Mutations in a nanobody modelled against prefoldin subunit 2

A phenylalanine on an exposed β-strand marks the site on prefoldin subunit 2 examined here. Beside the strand runs a helix in which charged residues are interspersed with hydrophobic ones. All structures and effects on binding described below came from computation, and none was measured.

The target sequence was: MAAKGKGKTQEQIVAGFQELRQQQRAVAGKISELNGDLKEHEIVIDTLKETESSRKCFRMVGGVLVEHTVEGVLPALINHKEQDKVYIKHIHNIGKGLLF

The starting nanobody was: QVQLQESGGGLVQAGGSLRLSCKASGIIFSDSVMTWYRQAPGKERELVALIMTKGFIYTVDSVKGRFTISRDNVQNTVYLEMNNLKPEDTAVYYCNAQEVYSGRAYWGQGTQVTVSS

Structure prediction before any mutation:
């Protein structure tokens, strides 16, 4: 079997470094977004818990008013928060691998 | 210096409308959860409506279909549009801001809304 070419060219090496740096920036940006989203959901959960389950609330989704109860909204927000925590941990581990 | 300044309150007849404003300065408004609360005489302060940084809205049942919260991130202002007002809506309305990243929360001084029958 004939081997193709030789080692990487200078252009290929530079492109590889640029690609790695882009991946590192993307991971860092994603971690920042997820941290913000997590923090915001914590604020909302804490605020809605003050009104407790016997009160109804309404959620605007795409310009349409959607009726919810606090009981129905809280589990979804808590689950979203827990999923964000898991995803942040996973992304962070990938980022550590990229930084060596 | 953080400042939340409510305005737009006043005396209105039942069935009428008012639009409250809360102008914020000294905070990162676009990264803040904005909330309206109200407190009637002799009652505990209660949530009315909240709006998330991306515009998702939660309102309580007692103002269902009558009150609408909105935000203007250019003017650093949150609004509460109140329609079909009832005497039981009489209260001091407070604006609250909580910055997502710092977790710090701030309160306005409140604006009086009085609904006469």
């Amino acid at each position: 079997m004939a081997a193709k070419g030789k080692g990487k060219t200078q252009e290929q090496i530079v492109a590889g470094f640029q690609e790695l740096r882009q991946q590192q920036r993307a991971v860092a940006g994603k971690i920042s977004e997820l941290n913000g989203d997590l923090k915001e959901h914590e604020i909302v959960i804490d605020t809605l818990k003050e009104t407790e389950s016997s009160r109804k609330c309404f959620r605007m989704v795409g310009g349409v008013l959607v009726e919810h109860t606090v009981e129905g909204v809280l589990p979804a927000l808590i689950n979203h928060k827990e999923q964000d925590k898991v995803y942040i941990k996973h992304i962070h581990n990938i980022g550590k691998g990229l930084l060596f | 210096q953080v400042q939340l300044q409510e305005s737009g309150g006043g005396l209105v007849q039942a069935g009428g409308s008012l639009r409250l404003s809360c102008k914020a300065s000294g905070i990162i408004f676009s990264d803040s959860v904005m909330t309206w609360y109200r407190q009637a005489p002799g009652k505990e302060r209660e949530l009315v409506a909240l709006i998330m940084t991306k515009g998702f809205i939660y309102t309580v049942d007692s103002v269902k279909g009558r009150f609408t919260i909105s935000r203007d991130n250019v003017q650093n202002t949150v609004y509460l549009e109140m329609n079909n007002l009832k005497p039981e809506d009489t209260a001091v309305y407070y604006c609250n801001a909580q910055e997502v990243y710092s977790g710090r929360a701030y309160w306005g001084q409140g604006t009086q809304v009085t609904v006469s029958s």

Residues are numbered sequentially along each chain, not by an antibody convention. In the starting model, the nanobody's CDR2 lay across the target's helix and strand, with backbone hydrogen bonds to target Phe58 and Lys56, while CDR1 and CDR3 met the helix. All mutations were in the binder, and each design was compared with its parent, the best design up to that point.

The first design carried Arg104→Glu, at a CDR3 position with no stable contact to the target. It scored level with the parent and was not kept. The glutamate also found no partner, which probably explains why reversing the charge mattered so little.

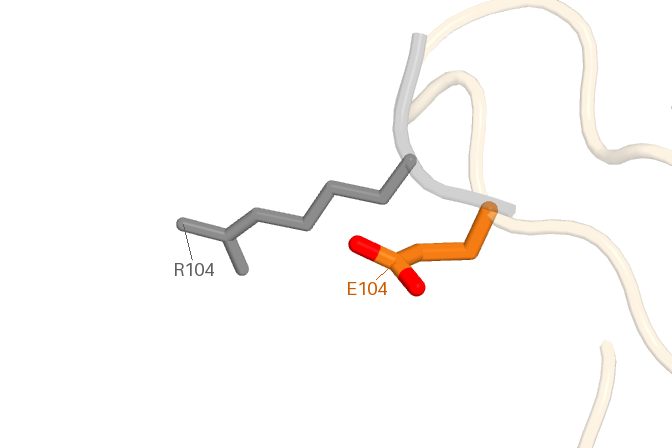
Arg104→Glu, with no target residue near enough to draw; close-ups show the old side chain in gray, the new one in orange and target residues in blue. Only one of the repeated predictions is pictured each time, with dashes for its possible hydrogen bonds; some don't hold up in repeat predictions, and the text doesn't count them.

Three CDR2 mutations were combined in Thr53→Tyr, Phe56→Thr and Tyr58→Arg. Thr53 had hydrogen-bonded to target Glu40, Phe56 had rested against target Arg59, and Tyr58 had lain among target Val44, Leu48, Cys57, Arg59 and Val73. The design ranked far worse and could not be placed reliably on the target. Putting a positive charge into a largely hydrophobic pocket, beside a target arginine, was a plausible cause.

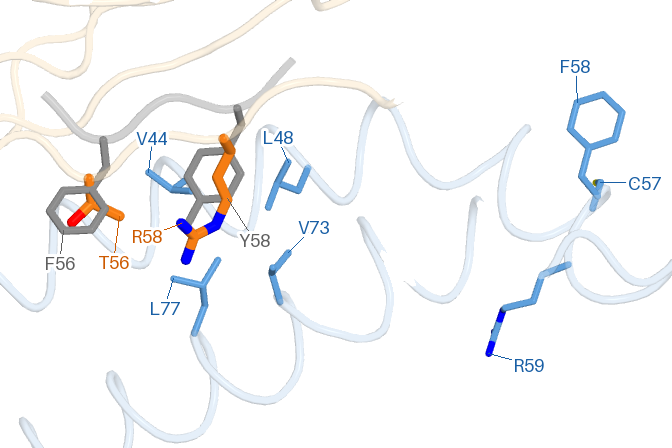
Tyr58→Arg and Phe56→Thr, with target residues including Val44, Leu48 and Arg59.

Phe56→Gly, Thr59→Gly and Val100→Ser shortened three side chains. Phe56 had contacted target Arg59, the Thr59 backbone had paired with target Phe58, and Val100 in CDR3 had covered target Gly36, Lys39 and Glu40. The set was predicted to strengthen binding and became the parent. Gly56 made no stable contact, Gly59 kept the backbone bond, and Ser100 lay against Glu40. Binder Asp61 and Ser62 gained a salt bridge and a hydrogen bond, respectively, to target Arg55, and Asp61 escaped the like charge of target Glu67. Less bulk may have let the strands settle together, though no single mutation could be credited.

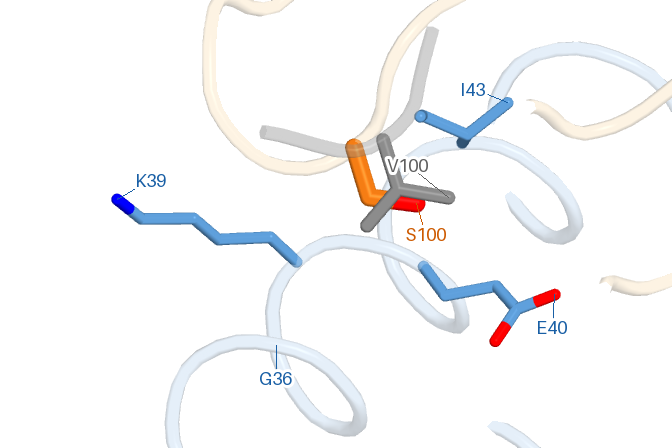
Val100→Ser, with target Gly36, Lys39, Glu40 and Ile43.

The next design combined Leu50→Phe, Gly55→Ala and Tyr58→Phe in CDR2. Leu50 had touched target Val44 and Thr47, Gly55 had no stable partner, and Tyr58 had filled the pocket around target Val44 and Leu48. The set was predicted to be harmless but no better, so the parent stayed. Phe50 met Val44 and Leu48, Ala55 grazed the target, and binder Phe58 held only Leu48 and Cys57. New hydrophobic contact may have offset losses such as the bridge from Asp61 to target Arg55.

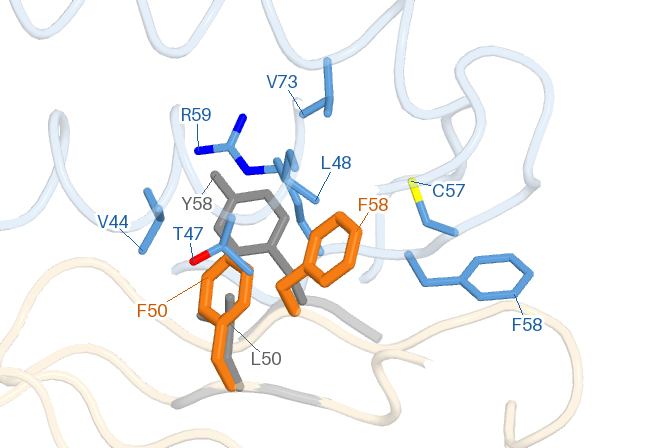
Tyr58→Phe and Leu50→Phe, with target residues including Val44, Thr47, Leu48 and Cys57.

Met52→His, Gly55→Met and Tyr58→Trp altered the same loop. Met52 had lain along target Glu40, His41 and Val44, Gly55 had been free, and Tyr58 had occupied its pocket. This design scored far below the parent, and no trustworthy complex emerged. Tryptophan may have overfilled the pocket, or histidine may have been a poor substitute for the flexible, nonpolar methionine.

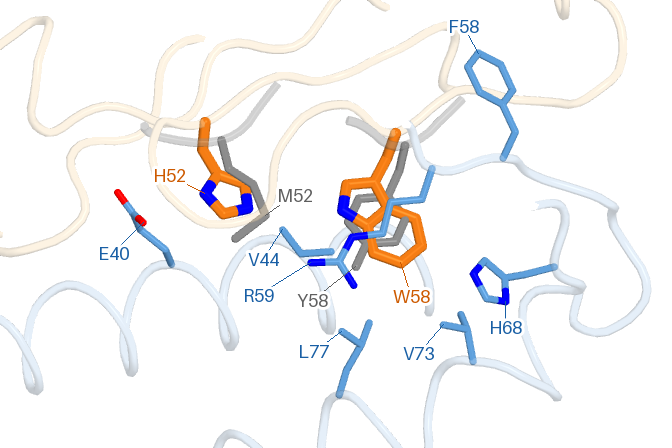
Tyr58→Trp and Met52→His, with target residues including Glu40, Val44, Arg59 and Leu77.

Val33→Tyr, Thr53→Asn and Gly59→Trp followed. Val33 in CDR1 had contacted target Glu40 and Ile43, Thr53 had bonded to Glu40, and Gly59 had paired with target Phe58. The combination was predicted to be very harmful, and its binding mode was unresolved. Large rings in place of small, closely apposed residues may have held the surfaces apart.

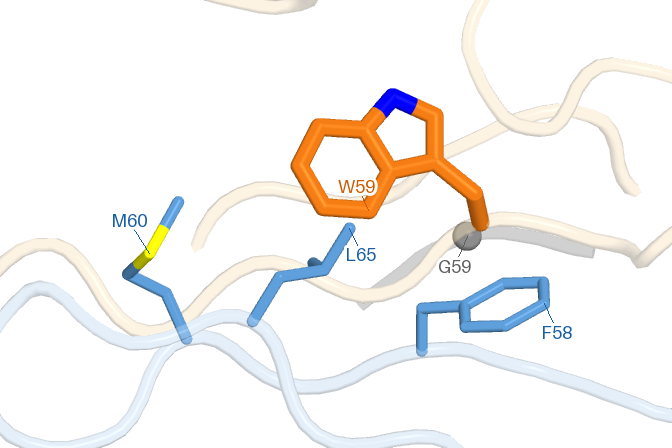
Gly59→Trp, with target Phe58, Met60 and Leu65.

Gly56→Ala added a methyl group at a CDR2 position without stable contacts. It ranked better and was carried forward. The alanine brushed target Met60 and Val61, suggesting that a small nonpolar group suited this hydrophobic end of the strand. Alanine may also have steadied the loop, being less flexible than glycine.

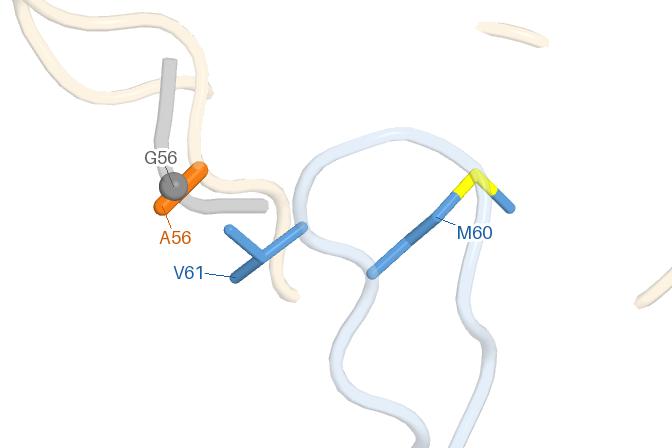
Gly56→Ala, with target Met60 and Val61.

Gly59→Leu was also made alone, at the residue whose backbone paired with target Phe58. It was predicted to weaken binding. The backbone bond survived, but neighbouring Tyr58 lost contact with target Leu77. The leucine gained no packing of its own and may have nudged the strand out of its preferred position.

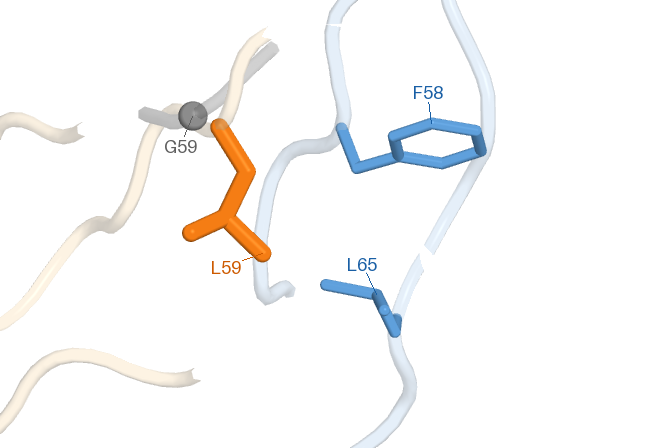
Gly59→Leu, with target Phe58 and Leu65.

Another design carried Val33→Asn, Thr53→His and Ile57→Trp. Val33 had touched target Glu40 and Ile43, Thr53 had bonded to Glu40, and the Ile57 backbone had paired with target Met60. A large reduction in affinity was expected. His53 kept the bonds to Glu40 and Trp57 added contact with target Phe58 and Met60, but Asn33 lost Ile43, and Tyr58 slipped from target Val44 and Leu48. Lost hydrophobic contact on the helix apparently outweighed the gains, which included a salt bridge from binder Lys54 to target Glu33.

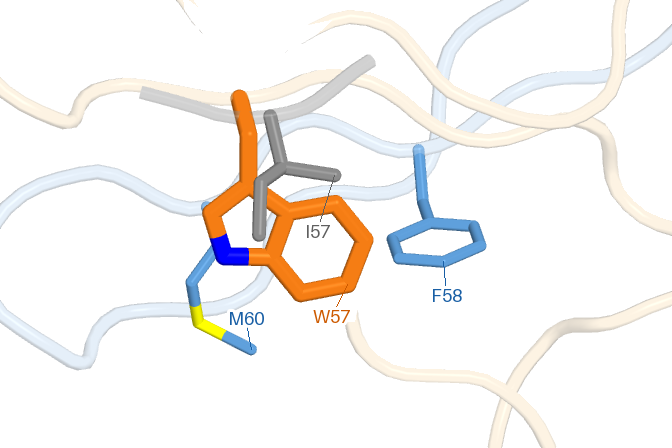
Ile57→Trp, with target Phe58 and Met60.

Leu50→Ala, Gly55→Phe and Ile57→Val changed residues that had, respectively, covered target Val44 and Thr47, skimmed target Met60, and paired with the Met60 backbone. The design ranked far worse, with no dependable placement. Alanine may have left a cavity over the helix, while phenylalanine may have crowded the CDR2 turn.

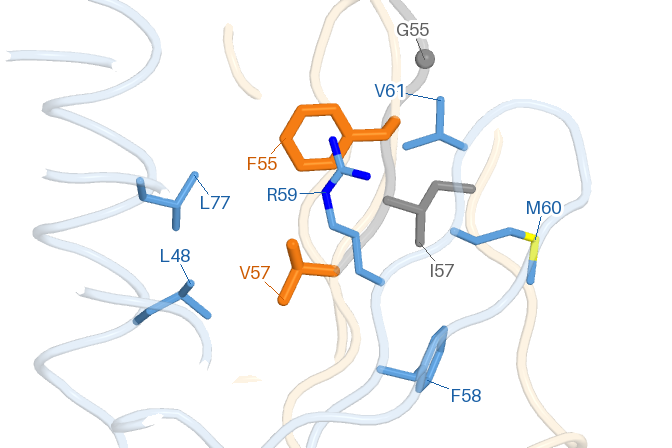
Gly55→Phe and Ile57→Val laid onto the earlier design's pose, with target residues including Arg59, Met60 and Val61.

Ile57→Glu, Tyr58→Phe and Gly59→Glu spanned the binder's pairing strand. Ile57 and Gly59 had bonded to the backbone of target Met60 and Phe58, while Tyr58 had filled its pocket and hydrogen-bonded to target Arg59. The result scored far below the parent. Backbone pairing persisted, but binder Phe58 lacked the Arg59 bond and the contact with target Leu77, and Asp61 and Ser62 released target Arg55. The glutamates were probably ill suited to the nonpolar side chains of target Phe58 and Met60.

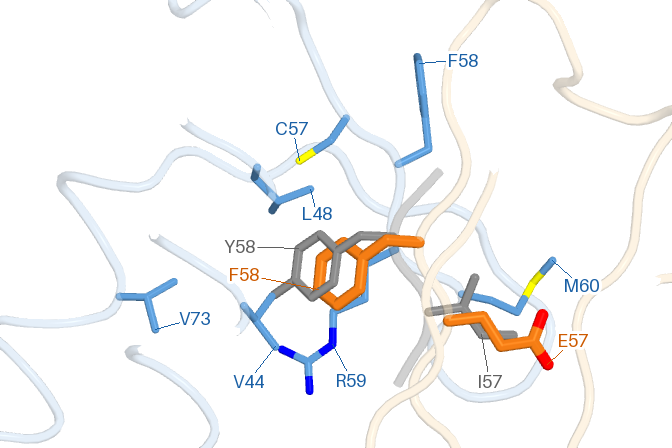
Tyr58→Phe and Ile57→Glu, with target residues including Val44, Leu48, Phe58 and Met60.

In Thr53→His, Ile57→Val and Tyr58→Leu, the residues replaced had engaged target Glu40, the target Met60 backbone and the pocket, respectively. The set was predicted to be harmful. His53 and Val57 preserved the hydrogen bonds, but Leu58 reached only target Leu48, and Asp61 lost its bridge to target Arg55. Leucine seemed too small to span a pocket that an aromatic ring had filled.

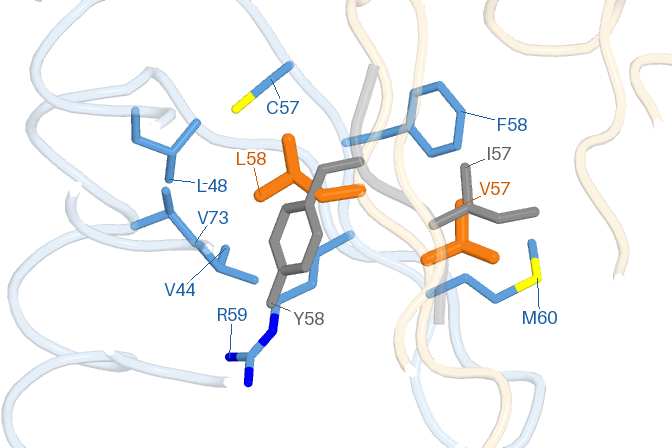
Tyr58→Leu and Ile57→Val, with target residues including Val44, Leu48, Arg59 and Met60.

Met52→Asn, Gly55→Trp and Ser100→Tyr came next. Met52 had lain along target Glu40, His41 and Val44, Gly55 had been just within reach of target Met60, and Ser100 had touched Glu40. Binding was predicted to weaken sharply, and the model of the complex was unreliable. Loss of methionine's nonpolar surface and crowding by the new rings were both possible causes.

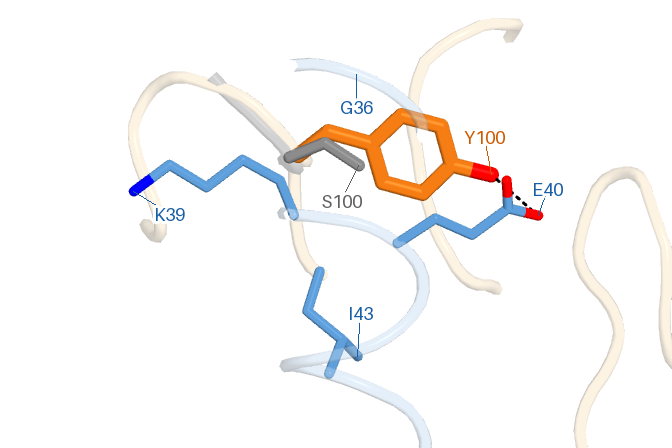
Ser100→Tyr, with target Gly36, Lys39, Glu40 and Ile43.

Arg104→Glu was tried again in the current parent, where the arginine still had no stable partner. The ranking was essentially unchanged, and the mutation was left out. Glu104 likewise made no lasting contact, consistent with a position outside the interface.

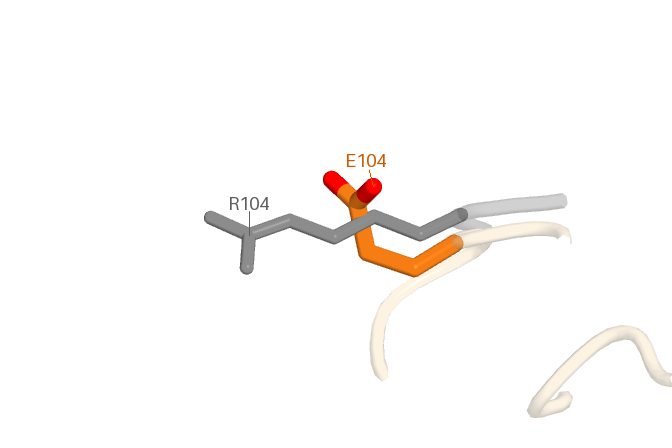
Arg104→Glu, with no target residue close enough to be shown.

Leu50→Ser, Gln98→Val and Tyr101→Trp all faced the target's helix, where Leu50 had covered Val44 and Thr47, Gln98 had contacted Ile43, and Tyr101 had grazed Lys39. The design scored far below the parent and had no well-defined binding mode. A small polar serine probably covered Val44 poorly, although the CDR3 mutations may have contributed.

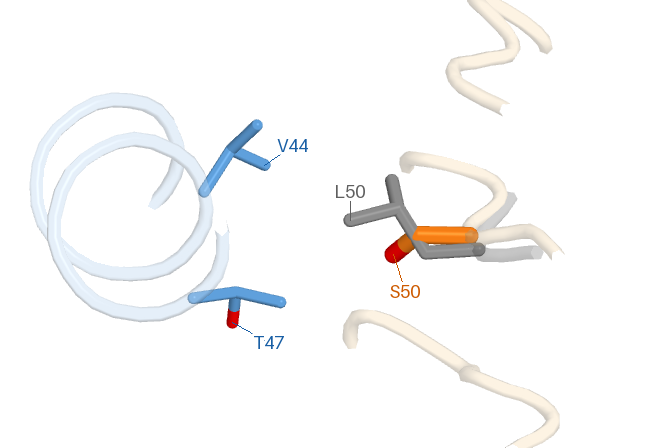
Leu50→Ser, with target Val44 and Thr47.

Thr53→Asn, Ala56→Val and Tyr58→Phe were then combined. Thr53 had bonded to target Glu40, Ala56 had brushed target Met60 and Val61, and Tyr58 had occupied the pocket with a hydrogen bond to target Arg59. The set was expected to enhance affinity and became the parent. Asn53 kept only the backbone bond to Glu40, Val56 sat firmly against Val61, and binder Phe58 retained target Val44, Leu48, Arg59 and Leu77. Binder Lys54 gained a salt bridge to target Glu33, and Ser100 shifted to target Lys39. Closer packing by Val56 was a plausible contributor, but it was not tested alone.

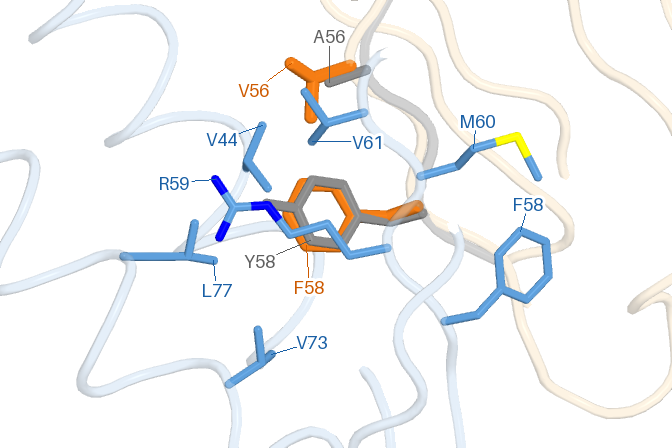
Tyr58→Phe and Ala56→Val, with target residues including Val44, Arg59, Val61 and Leu77.

Gly55→Gln, Gly59→Ala and Tyr101→Phe replaced residues that had skimmed target Met60, paired with target Phe58 and hydrogen-bonded to target Ser32, respectively. The design ranked far worse. Gln55 and Ala59 kept the earlier contacts, but Phe101, lacking a hydroxyl, lost Ser32 and only grazed target Lys39. Binder Lys64 also lost target Leu65 and its salt bridge to Glu67. These polar losses, perhaps with strain from replacing the glycines, could account for the fall.

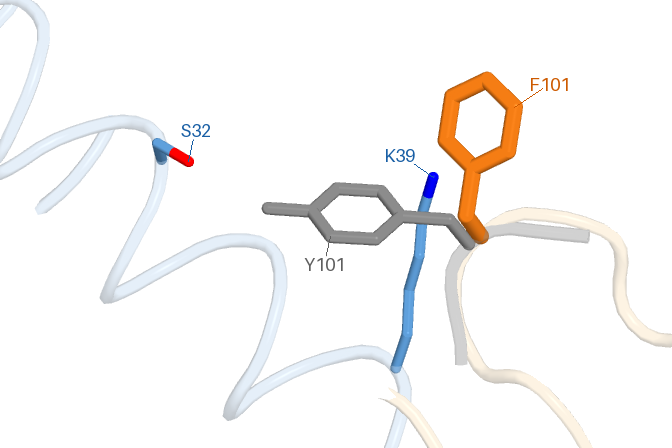
Tyr101→Phe, with target Ser32 and Lys39.

A further design carried Leu50→Phe, Gly59→Lys and Glu99→Asp. Leu50 had covered target Val44 and Thr47, Gly59 had paired with target Phe58, and Glu99 had marginal contact with target Ile43. It was predicted to be very harmful, and its placement remained uncertain. Because Phe50 had been tolerated in an earlier combination, the long, charged lysine at 59 was the stronger suspect.

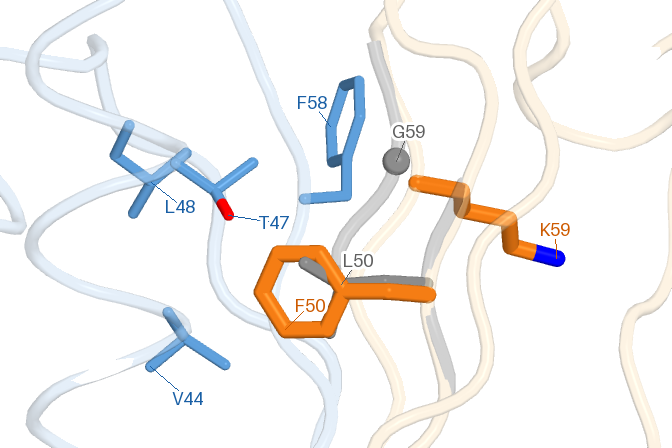
Leu50→Phe and Gly59→Lys, with target Val44, Thr47, Leu48 and Phe58.

Gly59→Thr, Glu99→Arg and Ser100→Ile altered residues that had paired with target Phe58, grazed target Ile43 and touched target Lys39, respectively. Affinity was expected to fall substantially. Thr59 and Arg99 kept the earlier contacts, and Ile100 spread over target Gly36, Lys39, Glu40 and Ile43. However, binder Lys54 lost its bridge to target Glu33, and Lys64 lost packing against target Leu65 and Glu67. Added bulk may have shifted the nanobody enough to loosen both edges of the interface.

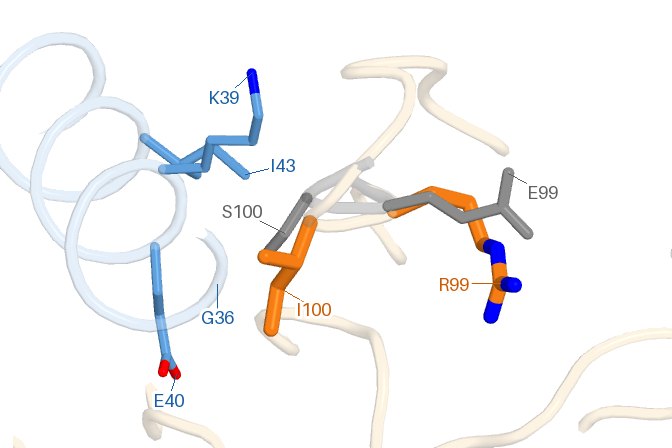
Ser100→Ile and Glu99→Arg, with target Gly36, Lys39, Glu40 and Ile43.

The best design overall was the parent established by Thr53→Asn, Ala56→Val and Tyr58→Phe. Relative to the start it carried Thr53→Asn, Phe56→Val, Tyr58→Phe, Thr59→Gly and Val100→Ser. It ranked far better than the starting nanobody, and its interface was predicted with confidence.

Its sequence was: QVQLQESGGGLVQAGGSLRLSCKASGIIFSDSVMTWYRQAPGKERELVALIMNKGVIFGVDSVKGRFTISRDNVQNTVYLEMNNLKPEDTAVYYCNAQESYSGRAYWGQGTQVTVSS

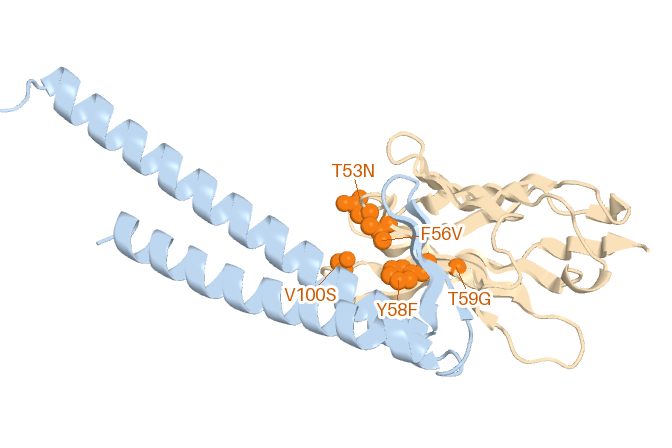
The whole final complex, with the target in pale blue, the binder in pale orange and side chains that differ from the start as orange spheres.

Taken together, the predictions favored a binder that paired its backbone, at positions 57, 59 and 61, with target Met60, Phe58 and Lys56, and set a phenylalanine or tyrosine at 58 into the pocket of target Val44, Leu48, Arg59 and Leu77. The best-supported preferences, each tested singly, were alanine over glycine at 56 and glycine over leucine at 59. Valine at 56 also fitted against target Val61. On the helix, the best design kept nonpolar Val33, Leu50 and Met52 over target Ile43 and Val44, a backbone bond from 53 to target Glu40, and a small serine at 100. Around this core, binder Lys54, Glu46, Asp61 and Lys64 complemented target Glu33, Arg55 and Glu67, while Ser62 and Tyr101 hydrogen-bonded to target Arg55 and Ser32.

The predictions disfavored replacing Gly59, bulky residues at 55 or 100, small residues at 50, polar ones at 52, and arginine, tryptophan or leucine at 58, although most of these warnings rested on combined mutations. Extra contact at one position was of little use when it came with losses in the pocket or among the surrounding salt bridges.